Researcher: The target is a YokE-like PH domain-containing protein from Candidatus Saccharibacteria: MEFRIEDLTGIGEYSEKEFLSKKGEHEGELFLAPNGKVFLVQRKNTIEVRTDKNLSRLLREQYESVMISRYFGNGGIEVVMSGQMSLDEIYDMARLSYNLSKELE

The starting binder is a nanobody: EVQLVESGGGLVQPGGSLTLSCAASGFSSGKTIAAWYRQAPGKKRELVAFIMHGDIIFYMDSVKGRFTISRDNAKNSVYLQMNSLRAEDTAVYYCAADFRYLAEISWGQGTLVTVSS

Structure prediction before any mutation:
């Protein structure tokens, strides 16, 4: 039971970009809405998505496997795969993040 | 393309109640997210209430116990019951919902709630 970006439905077009550390090491993949805003970061064992500060806090209070996002800060969440959040819920959060991100400009 | 129409906003006195409605046209699965957001003048849009798959519900701390989110999947509708309204609840309220499996999440145009003595 694993998050796969190709299984994410209910969003529009997106692009993919390699996520590298400042030392050039592969950290994961960035997925971008058409306006160039990142809406999802996929790492080896975690997924990160954009929320807002209130939703991030509420989700972190509900799920022990949900943390402040390294990429988005406290305006997002980082979800440990195989944690308390179900795969359906993770896809829901990815869809919300996409729509929030494409409205940024 | 799903269209969302919010309604039920208006002018109320502190301590009053309002019910906001959000209706969608088009296909709905009933297993997707729904949310109410609000935006006061000069402030960022903020989450008020959120429903996930499995009907797990979240509320902003300042509205917990006063507001209730619900949905009627047969009617493709989401509701926000607002009780014990306060001046700080004054804002334009927006519905966000994904009622179709393959559709983008849509935002409505908003409905204004003004709480003033």

Where do they meet?

Modeller: On a largely helical surface, where the target's hydrophobic Leu55, Leu58, Leu59, Met93 and Leu96 lie alongside its charged Glu89, Asp92 and Arg95. The binder uses its three CDR loops and some framework. Numbering runs sequentially along each chain, without an antibody scheme. All structures and binding outcomes here are computed, not measured. The best design so far is the reference, and each new design is built from it.

Researcher: Are I33H and Y59L bad news for binding?

Modeller: Yes, predicted binding suffers. In the starting design, CDR1's Ile33 rests against target Asp92 and Leu96, while CDR2's Tyr59 only grazes target Leu58. Polar histidine may suit that first spot less well, but no reliable pose emerges to check. The start remains the reference.

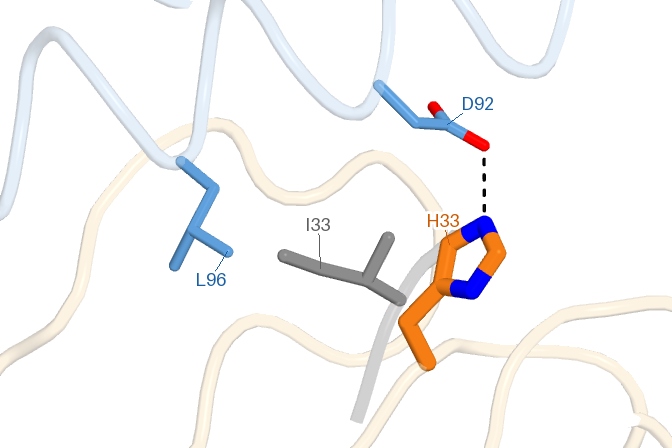
I33H beside target Asp92 and Leu96, with the old side chain gray, the new one orange and target residues blue. The close-ups each come from a single predicted structure, whose polar contacts are dashed; the text follows the consensus of the predictions, so the two can differ.

Researcher: Do F58R and D98L make the binder stickier?

Modeller: No, it is predicted to be less sticky, so both are dropped. CDR2's Phe58 covers target Leu58, Leu59 and Gln62, and CDR3's Asp98 brushes target Arg95. The new placement is uncertain, though a charge beside those leucines is plausibly costly.

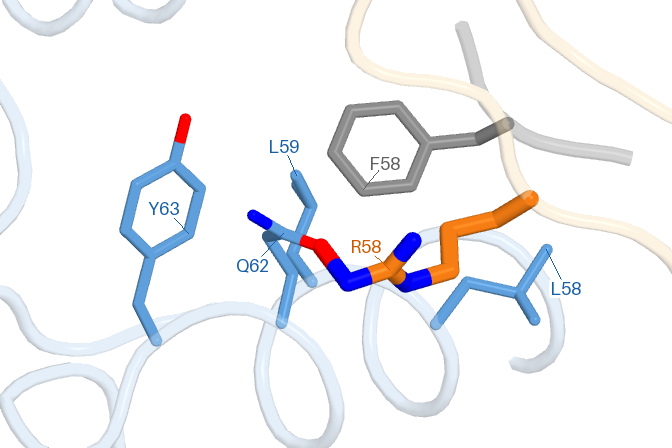
F58R with target Leu58, Leu59, Gln62 and Tyr63.

Researcher: Do M52F and I56R improve complementarity?

Modeller: Yes, modelled binding improves, making this the reference. In CDR2, Phe52 keeps methionine's contacts with target Glu89 and Met93 and adds Leu59 and Asp92, although binder Phe50 leaves Met93. Where Ile56 hardly reached the target, Arg56 forms a salt bridge with target Glu89 and lies against Tyr63, hydrogen-bonding to it. Either swap could be responsible.

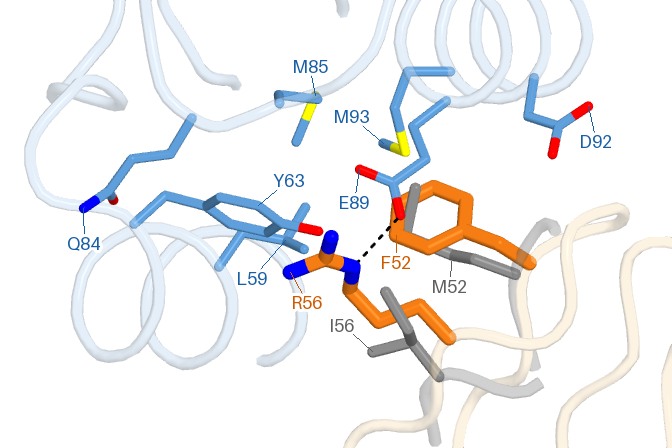
M52F and I56R with target Leu59, Tyr63, Glu89, Asp92 and Met93.

Researcher: Do F52H and H53Y spell trouble for binding?

Modeller: Yes, predicted binding falls sharply, and the reference stands. There is no dependable pose. Histidine probably covers target Leu59 and Met93 less well than binder Phe52, but the design also replaces CDR2's His53, which lay against target Asp88 and Asp92.

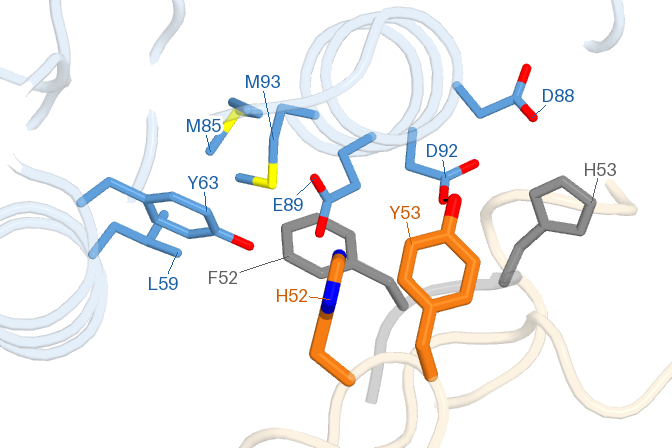
F52H and H53Y with target Leu59, Asp88, Asp92 and Met93.

Researcher: Is the binder stickier with F52L, F58Y, Y59T and R100K?

Modeller: No, far less sticky in the prediction, with no settled pose, so none is kept. Binder Tyr59 and CDR3's Arg100 had only glancing contacts. Suspicion therefore falls on changing binder Phe52 and Phe58, which both press on target Leu59.

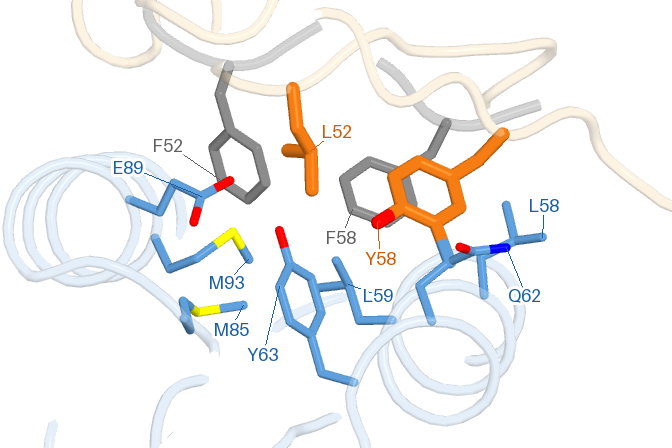
F52L and F58Y with target Leu58, Leu59, Gln62 and Met93.

Researcher: Do R56W, F99T, R100T and E104K give a better fit?

Modeller: No, computed binding is much worse, and the reference holds. Tryptophan cannot reproduce binder Arg56's salt bridge to target Glu89. With the other swaps altering CDR3 and no trustworthy pose, that is only one possible cause.

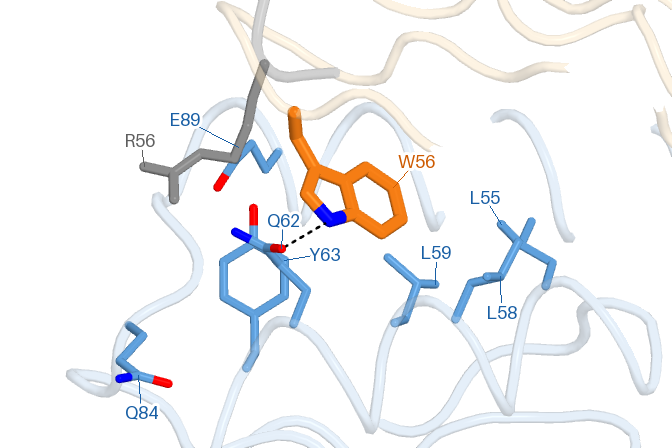
R56W with target Gln62, Tyr63 and Glu89.

Researcher: Are F52E and R100H bad news?

Modeller: Yes, predicted binding suffers badly, and both are discarded. The pose is unresolved, but glutamate at binder position 52 would put a negative charge near target Glu89 and Asp92 while removing a ring from the hydrophobic patch.

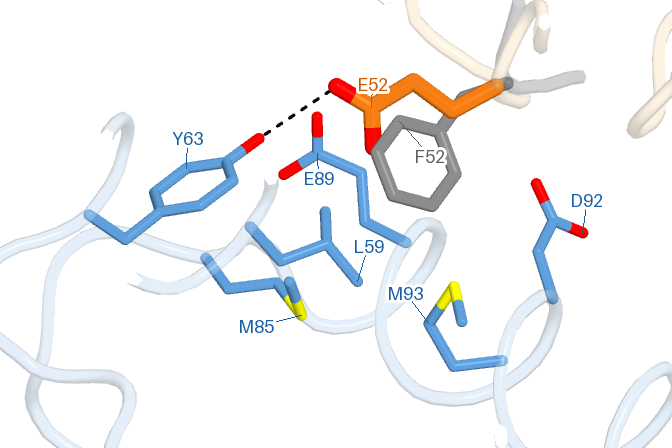
F52E with target Leu59, Glu89, Asp92 and Met93.

Researcher: Do H53S and E104I make it stickier?

Modeller: Yes, much stickier by prediction, and this becomes the reference. Binder Ser53 keeps the backbone hydrogen bond to target Asp92 and adds another through its small hydroxyl side chain. CDR3's Ile104 makes no lasting contact, whereas the glutamate touched target Lys102 but sat near Glu103. The added bond and relief of that repulsion may both help.

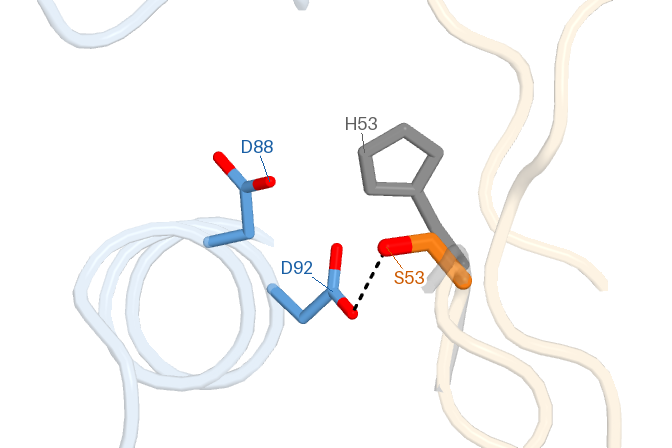
H53S with target Asp88 and Asp92.

Researcher: Do G54N, I57A, F58L and D98E improve complementarity?

Modeller: Yes, modelled binding improves, and all carry forward. In CDR2, Asn54 gains a hydrogen bond to target Glu89, position 57 still has no steady contact, and binder Leu58 touches target Leu58, Gln62 and Tyr63. In CDR3, the longer Glu98 trades aspartate's salt bridge with target Arg95 for hydrogen bonds to target Asn99 and the Leu96 backbone. The credit cannot be divided.

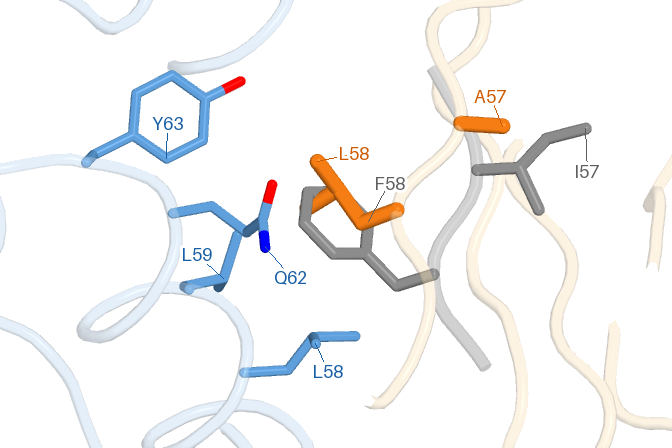
F58L and I57A with target Leu58, Leu59, Gln62 and Tyr63.

Researcher: Are T32N and A103N bad news for binding?

Modeller: No, good news: predicted binding rises, giving a new reference. Unlike alanine, CDR3's Asn103 reaches target Ile11 and makes a backbone hydrogen bond to Lys102. Binder Leu58 now meets target Leu59, and binder Arg100 meets target Gly10, though close to the like-charged Arg95. CDR1's position 32 has no stable contact either way, so CDR3 seems the likelier source.

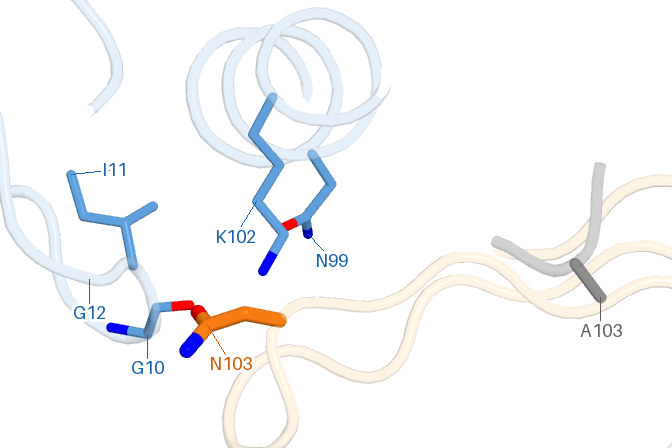
A103N with target Gly10, Ile11 and Lys102, the old binder overlaid on the new pose.

Researcher: Is it stickier with R56H and L58Y?

Modeller: No, it is predicted to be less sticky, so neither stays. Binder His56 hydrogen-bonds to target Glu89 but loses arginine's salt bridge and Tyr63 contacts. Binder Tyr58 bonds to target Tyr63 while giving up Leu59. The new bonds apparently do not repay the losses.

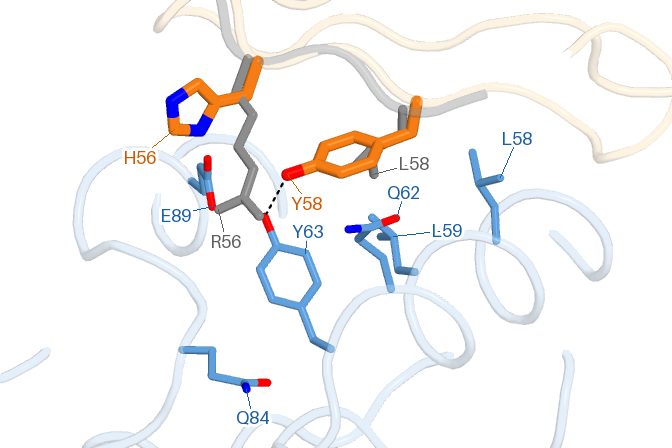
L58Y and R56H with target Leu59, Tyr63 and Glu89.

Researcher: Do S53Y and L58G improve the fit?

Modeller: No, computed binding worsens greatly, and the reference stays. Binder Tyr53 retains only the backbone bond to target Asp92. Gly58, lacking a side chain, lets go of target Leu58 and Leu59. Binder Phe50 picks up the latter, seemingly too little to compensate.

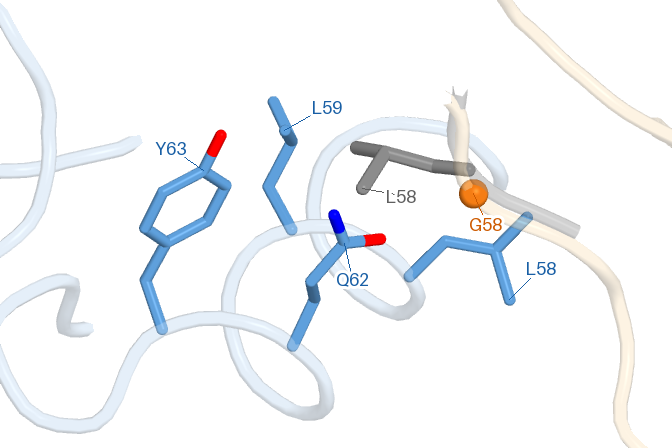
L58G with target Leu58, Leu59 and Gln62.

Researcher: Do I33K and F52Y hurt binding?

Modeller: Yes, predicted binding drops steeply, and both are set aside. Binder Lys33 keeps isoleucine's contacts but brings positive charge near target Arg95. Binder Tyr52 hydrogen-bonds to target Tyr63 yet loses Leu59. Repulsion, poorer packing or both could explain it.

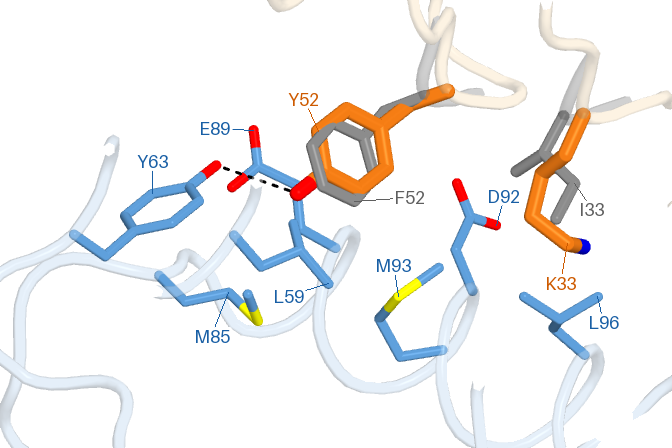
F52Y and I33K with target Leu59, Tyr63, Asp92 and Leu96.

Researcher: Do F50V, R56Y, L58H and I105E make it stickier?

Modeller: No, far less sticky as modelled, leaving the reference unchanged. CDR3's Ile105 nestled against target Leu96, Asn99 and Leu100, a largely greasy surface that glutamate mostly abandons. Each CDR2 swap also sheds contacts, including the salt bridge to target Glu89. The pose shifts too, so blame is hard to place.

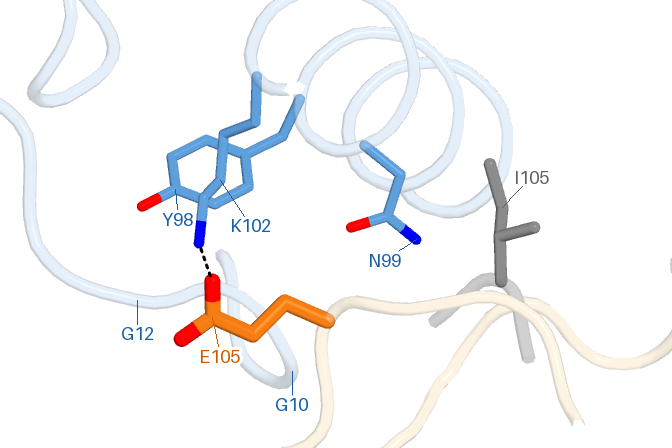
I105E with target Gly10, Gly12, Asn99 and Lys102, the old binder overlaid on the new pose.

Researcher: Do S53R and N103T improve complementarity?

Modeller: No, predicted binding worsens, so neither is kept. Binder Arg53 loses serine's side-chain bond to target Asp92 and approaches the positive Arg95. Binder Thr103 merely skims target Asn99, giving up Ile11 and Lys102. Either loss may matter.

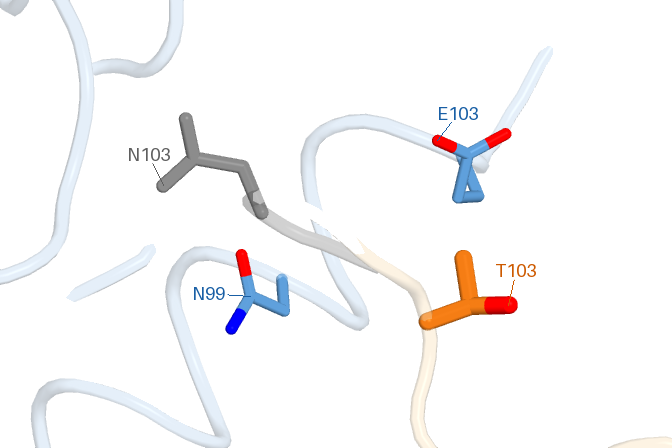
N103T with target Asn99 and Glu103, the old binder overlaid on the new pose.

Researcher: Are N54F, R56T, E98D and R100D bad news?

Modeller: Yes, computed binding suffers, and the reference holds. Binder Phe54 touches target Asp88 instead of bonding to Glu89, and binder Thr56 offers Glu89 a hydrogen bond in place of a salt bridge. CDR3 keeps its bond to target Asn99 but loses contacts with Gly10, Ile11, Arg95 and Lys102. Both loops probably contribute.

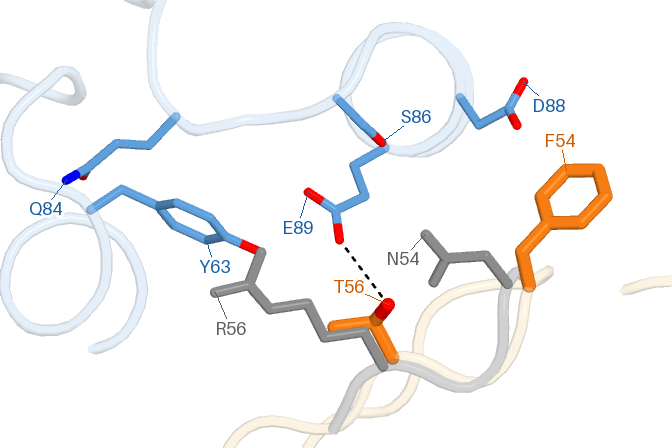
R56T and N54F with target Tyr63, Asp88 and Glu89.

Researcher: Which design comes out best overall?

Modeller: The one carrying T32N, M52F, H53S, G54N, I56R, I57A, F58L, D98E, A103N and E104I. Its interface is confidently modelled, and it is predicted to bind far better than the start: EVQLVESGGGLVQPGGSLTLSCAASGFSSGKNIAAWYRQAPGKKRELVAFIFSNDRALYMDSVKGRFTISRDNAKNSVYLQMNSLRAEDTAVYYCAAEFRYLNIISWGQGTLVTVSS

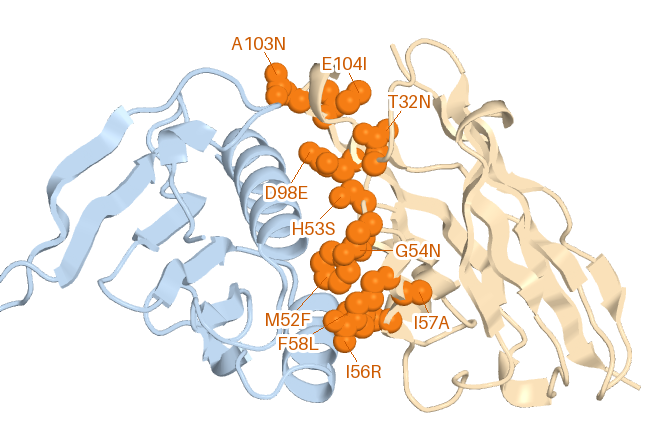
The final complex, with the target pale blue, the binder pale orange and side chains that differ from the start as orange spheres.

Researcher: What does this target want from a binder?

Modeller: Swaps always come in groups here, so individual preferences are inferences. The predictions favor a hydrophobic center: binder Phe52 against target Leu59 and Met93, binder Leu58 against target Leu58 and Leu59, and binder Ile33 and Ile105 against target Leu96.

Around it, they favor matched polar partners: binder Ser53 for target Asp92, binder Asn54 and Arg56 for target Glu89, binder Glu98 for target Asn99, and binder Asn103 beside target Ile11 and Lys102.

They disfavor polar or charged replacements in the center, even tyrosine, as well as shrinking binder Phe52, stripping the side chain from position 58, or giving up Arg56. They also suggest avoiding positive charge at binder positions 33 and 53, near target Arg95, and negative charge at binder position 104, near target Glu103.